Interviewer: The target is a PIN domain protein: MNKTKQRAYIDTSVTGGCEDEEFRSWSIQLFEEFRQGLKTAVVSNLTRREIEGAPESVKNILLSIPLTNIENVFLTEEAESLAQNYIDDRAVGARHITDAQHIAIASVERVDVLVSWNFRHIVNIDRIHAFNSVNLKLGYHMLEIRSPREVIHEKEV

The starting minibinder is: QRPRITDAQTSEFFMLLRYKYRWKFIGKFGLTPGRYDRLLNSDDLDDLNDPLNPLAEEYYEAVASGFREDKIEAFFERLVEVVQ

Predicted starting complex, target first:
Amino acid sequence: MNKTKQRAYIDTSVTGGCEDEEFRSWSIQLFEEFRQGLKTAVVSNLTRREIEGAPESVKNILLSIPLTNIENVFLTEEAESLAQNYIDDRAVGARHITDAQHIAIASVERVDVLVSWNFRHIVNIDRIHAFNSVNLKLGYHMLEIRSPREVIHEKEV
Amino acid sequence: QRPRITDAQTSEFFMLLRYKYRWKFIGKFGLTPGRYDRLLNSDDLDDLNDPLNPLAEEYYEAVASGFREDKIEAFFERLVEVVQ
């Protein structure tokens, strides 16, 4: 198979979803797709910092992905600046700075899709419009933002 | 006559909850990661500078203390009570 793998940025909610009854089956399947190499997991130092104090079961979820299927990215000064623009333009409020930072990293790194369970502040049509309005105003490409349920394969197993 | 908490202070406060205290509080309060996220995303956290918000007192005390852990924990304990 010679297809370019989809680069899927995951936030902390996706990893935590493996341990959450409501989201578990879809999160587990998404991580299986990362393990199989059907998708590249784009994981930021922000996500790694968020799980640093987590139980071993949560840390092992990320460790289970082969290194060839992970792309490590960073909250750079550029991404921090873009995140502040989301706050300044009221795409999200200041208490959601970490959500803004995830969106900014994904935008700067030009991932194929940002994947999250955060329907209130990320996977929400008005929020997606607001983030992408800022992106286009500042010269970034539009970011695809989806839930894990929307990006996993139809034929599970 | 207390000063209003700024956006920068709010951002720092919630970054501490998201990074430094996430797993400690998940463990301490017997939560799932998803429940923790839903608590931090709750509409009950809209407008914490409003003195009528039931979380306003603990929020102010945590920020005014310079983000002391015991004050942040008291805020989070109150948040769990309010959202339930």

Designer: Every structure and binding outcome here is a computational estimate, and none has been measured.

Interviewer: What happens with R18L and T32K in the binder?

Designer: Arg18, in helix 1, rests against target Thr98, while loop residue Thr32 grazes target Glu19. The pair is predicted to be strongly deleterious. No reliable pose emerges, so there are no new contacts to read, and neither mutation can be blamed alone.

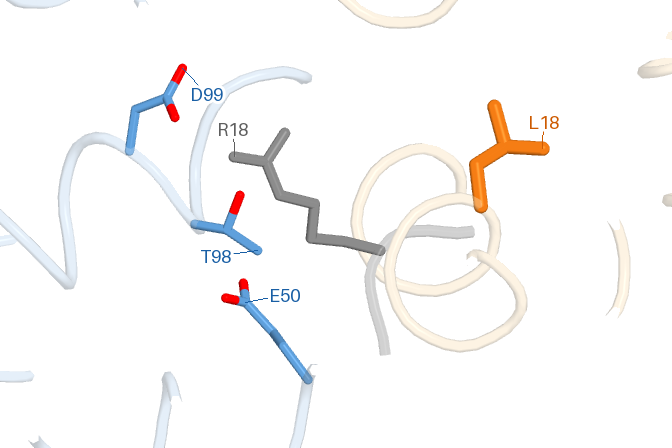
R18L is overlaid on the earlier pose near target Glu50, Thr98 and Asp99, with the old side chain gray, the new one orange and target residues blue. These views use one predicted model apiece and draw its polar contacts as dashes; the text goes by what most predictions agree on, which may be fewer bonds.

Interviewer: What about R38Y?

Designer: Arg38, in helix 2, forms a salt bridge with target Asp20. The mutation is predicted to be neutral, so the starting design remains our reference. Tyrosine finds no lasting contact, which suggests the bridge is dispensable.

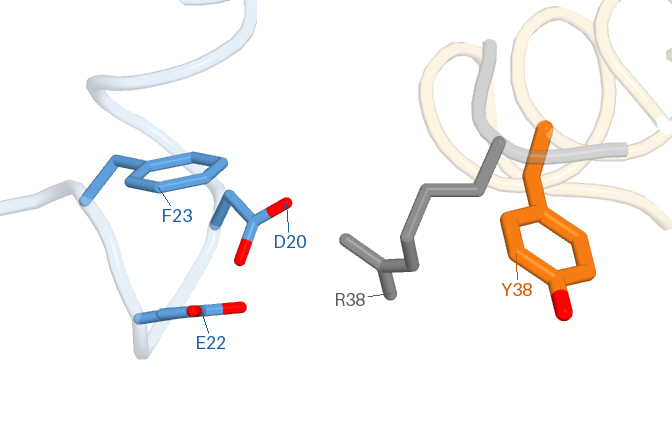
R38Y is shown with target Asp20, Glu22 and Phe23.

Interviewer: And D46E?

Designer: Loop residue Asp46 pairs with target Arg95. This step comes out level in the prediction and is not kept. Glutamate preserves the salt bridge, so either acid apparently reaches.

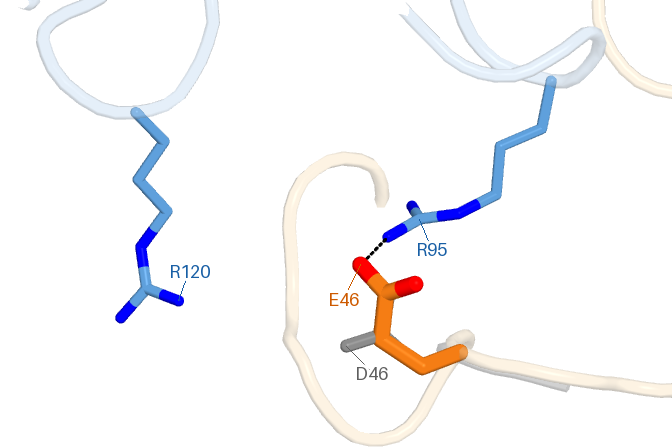
D46E is shown with target Arg95 and Arg120.

Interviewer: How does W23I fare?

Designer: Trp23, in helix 1, hydrogen-bonds to the target's Glu50 backbone and covers its Glu50, Ile51, Gly53, Ala54, Pro55 and Val58. The mutation is predicted to be damaging. Isoleucine touches only target Glu52 and Gly53. Binder Tyr19 and Arg22 gain hydrogen bonds to target Glu50, but these seemingly cannot replace the broad indole ring and its NH donor.

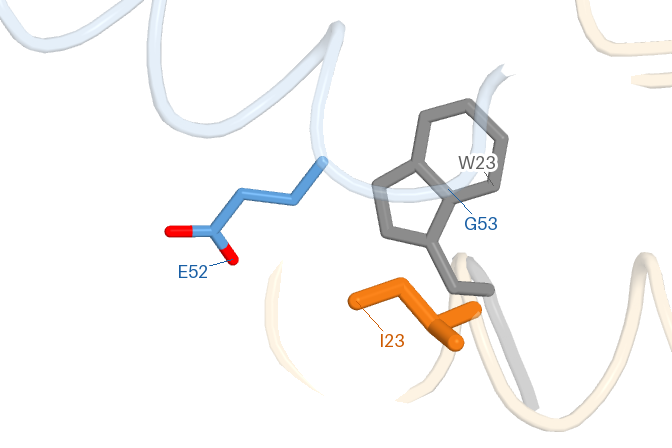
W23I is shown near target Glu52 and Gly53, with the old binder overlaid on the new pose.

Interviewer: What does M15Q do?

Designer: Met15, in helix 1, lies against target Ile97. The step is predicted to be beneficial and becomes the reference. Glutamine retains that contact, binder Asn41 gains a hydrogen bond to target His121, and binder Tyr19 lets go of target Leu46, Thr98 and Gln101. An amide may suit the polar surroundings better, though these contacts do not settle it.

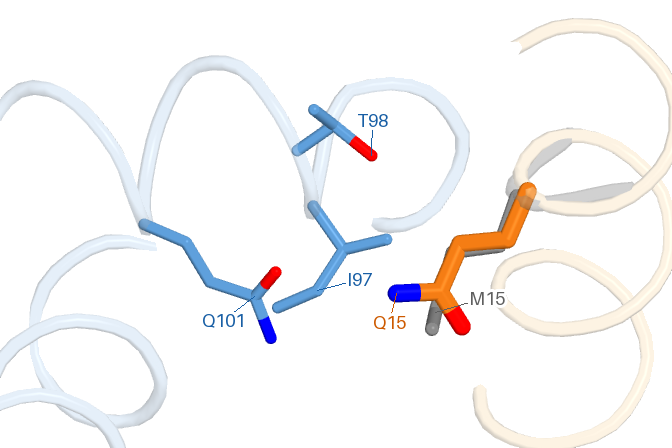
M15Q is shown with target Ile97, Thr98 and Gln101.

Interviewer: And T10L?

Designer: Thr10, in helix 1, touches target Ala94 and Arg95. Leucine is predicted to be tolerated, without gain, so threonine stays. The new side chain meets only Arg95, and its extra hydrophobic bulk seems to add nothing.

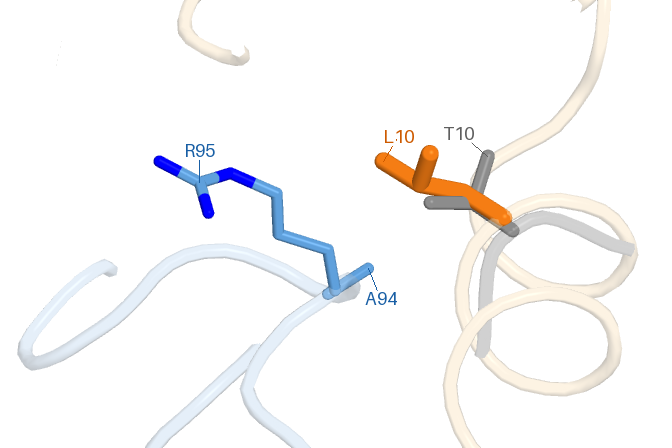
T10L is shown with target Ala94 and Arg95.

Interviewer: What comes of L45Y?

Designer: Loop residue Leu45 leans on target Arg95. The prediction puts this variant level with the reference, which stands. Tyrosine keeps the contact and adds a hydrogen bond to Arg95, perhaps offset by the loss of binder Asn41's bond to target His121.

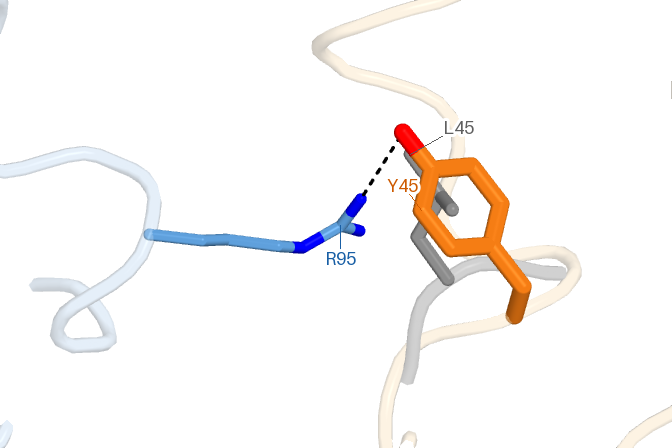
L45Y is shown with target Arg95.

Interviewer: How about Q15M together with I72V?

Designer: Gln15 contacts target Ile97, while Ile72, in helix 4, has no stable target partner. The pair comes out behind in the prediction. Methionine still meets Ile97, Val72 stays unengaged, and binder Tyr19 recovers its earlier contacts, but binder Arg18 loses salt bridges to target Glu50 and Asp99. That fits the earlier preference for glutamine, although I72V may contribute.

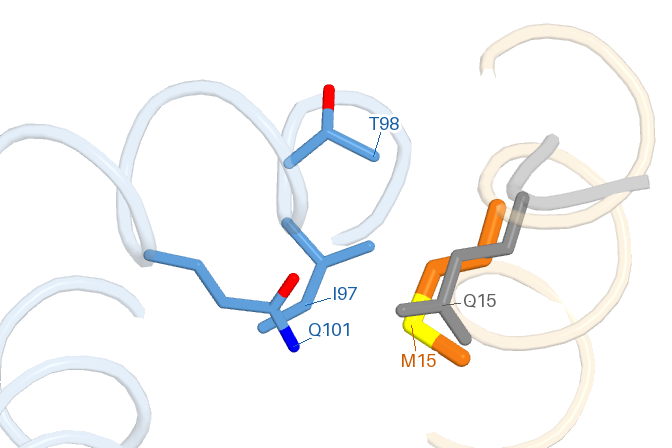
Q15M is shown with target Ile97, Thr98 and Gln101.

Interviewer: What about F14T?

Designer: Phe14, in helix 1, sits against target Arg95. The mutation is predicted to be severely damaging. The variant has no dependable pose. Plausibly, a small threonine cannot supply the flat surface that an aromatic ring offers arginine.

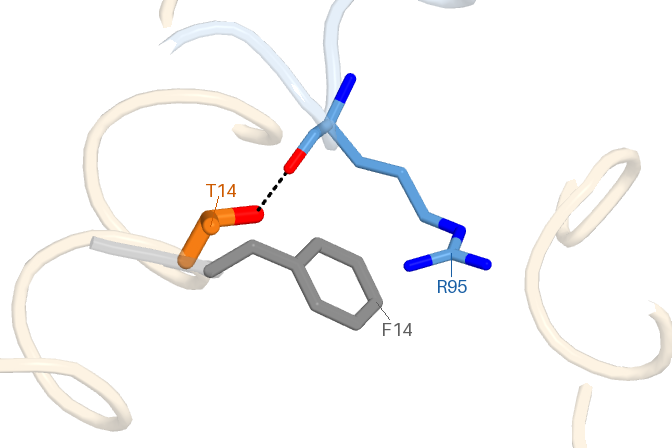
F14T is shown with target Arg95.

Interviewer: And Y19L with K71A?

Designer: Tyr19, in helix 1, touches target Arg49 and Glu50, and Lys71, in helix 4, makes no persistent target contact. Together the mutations are predicted to be advantageous, and both enter the reference. Leu19 keeps those contacts and adds target Leu46, Ala71 engages nothing, and binder Gln15 gains a hydrogen bond to target Gln101. The smaller leucine may fit better and leave room for glutamine, but this step cannot separate the mutations.

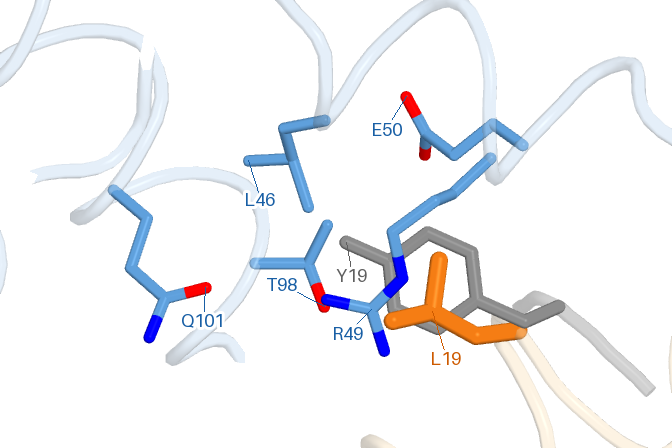
Y19L is shown with target Leu46, Arg49, Glu50, Thr98 and Gln101.

Interviewer: What does W23L do?

Designer: Trp23 bonds to the target's Glu50 backbone and now spans its Ile51, Gly53, Ala54 and Pro55. This variant comes out far behind in the prediction. Leucine reaches only target Glu52, and binder Gln15 and Asn41 also lose contacts. As with isoleucine, an aliphatic side chain seems a poor substitute for the indole.

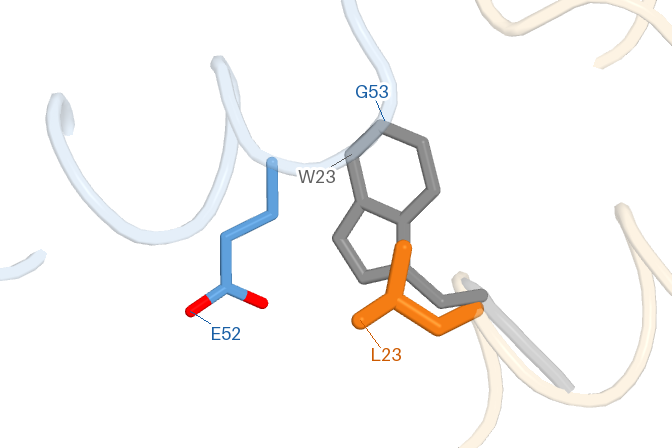
W23L is shown near target Glu52 and Gly53, with the old binder overlaid on the new pose.

Interviewer: And A62G?

Designer: Ala62, in helix 3, has no regular contact with the target. The step is predicted to be neutral and is set aside. Glycine makes none either, which probably explains the indifference, although binder Arg18 slips off target Thr98.

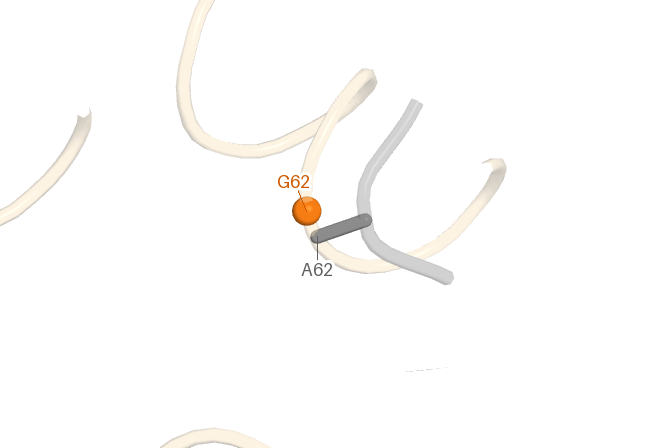
A62G is shown with no target residue near enough to draw.

Interviewer: How does L19Y fare?

Designer: Leu19 nestles against target Leu46, Arg49 and Glu50. The mutation is predicted to be strongly deleterious. Tyrosine loses Leu46, though binder Asn41 regains its bond to target His121. Because Ala71 stays in place, this isolates position 19 and supports leucine, probably for its fit against Leu46.

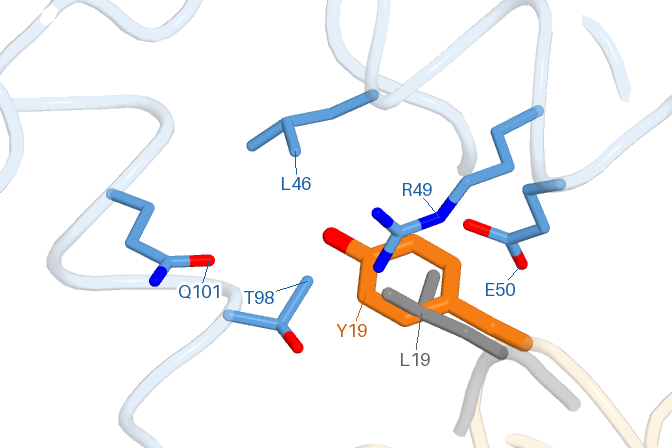
L19Y is shown with target Leu46, Arg49, Glu50, Thr98 and Gln101.

Interviewer: What happens with L40D?

Designer: Leu40, in helix 2, hydrogen-bonds through its backbone to target Arg95. The variant comes out ahead in the prediction and becomes the reference. Aspartate keeps that bond. Binder Gly34 gains a backbone hydrogen bond to target Asp20, while binder Arg18 and Asn41 settle against target Glu50 and Arg120, respectively. A negative charge may suit the nearby arginines, but no new salt bridge appears, so the effect could be indirect.

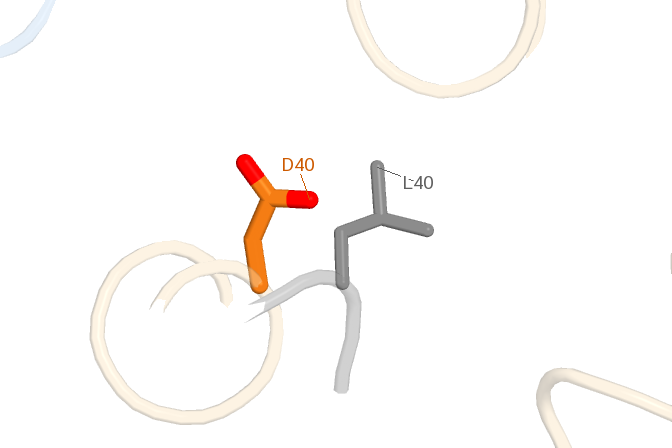
L40D is shown with no target residue near enough to draw.

Interviewer: And D37H?

Designer: Asp37, in helix 2, just brushes target Ser13. Histidine is predicted to be tolerated but no better, leaving the reference unchanged. It holds no target contact. Binder Arg22 gains a salt bridge to target Glu50, possibly balancing the contacts that binder Asn41 and Ser42 lose with target His121 and Arg95.

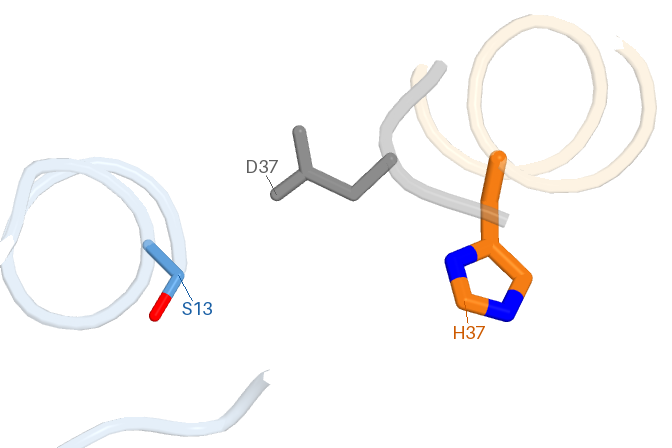
D37H is shown with target Ser13.

Interviewer: Which design is best overall?

Designer: The one carrying M15Q, Y19L, L40D and K71A, which comes out far ahead of the start in the prediction and has a confidently modelled interface: QRPRITDAQTSEFFQLLRLKYRWKFIGKFGLTPGRYDRLDNSDDLDDLNDPLNPLAEEYYEAVASGFREDAIEAFFERLVEVVQ

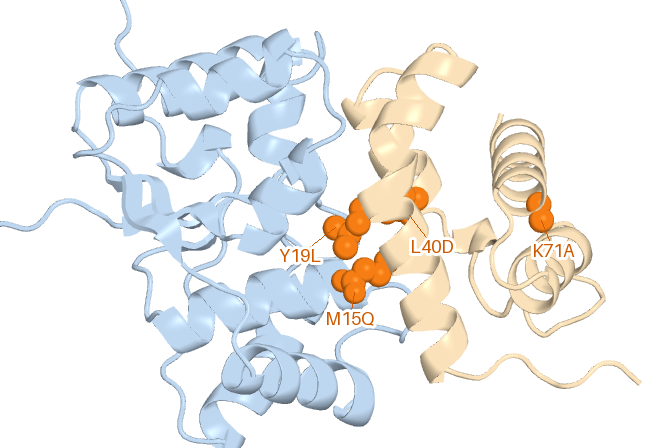
The final complex shows the target in pale blue and the binder in pale orange, with side chains that differ from the start as orange spheres.

Interviewer: What does this target want from a binder?

Designer: Along binder helix 1, the predictions favor an aromatic Phe14 against target Arg95, a polar Gln15 bonding to target Thr98 and Gln101, and a compact Leu19 beside target Arg49 and Glu50. They also favor Trp23, which bonds to the target's Glu50 backbone and covers its Gly53 to Pro55 loop. Binder Arg18 bridges target Glu50 and Asp99 and looks worth keeping, though no step changes it alone.

In helix 2 and the following loop, the predictions favor aspartate over leucine at position 40. Backbone hydrogen bonds and either acid at position 46 hold target Arg95, while binder Asp43 pairs with target Arg120. The substitutions at binder positions 10, 37, 38, 45 and 62 make little predicted difference. What the predictions advise against is isoleucine or leucine at 23, threonine at 14, methionine at 15, tyrosine at 19, and R18L combined with T32K.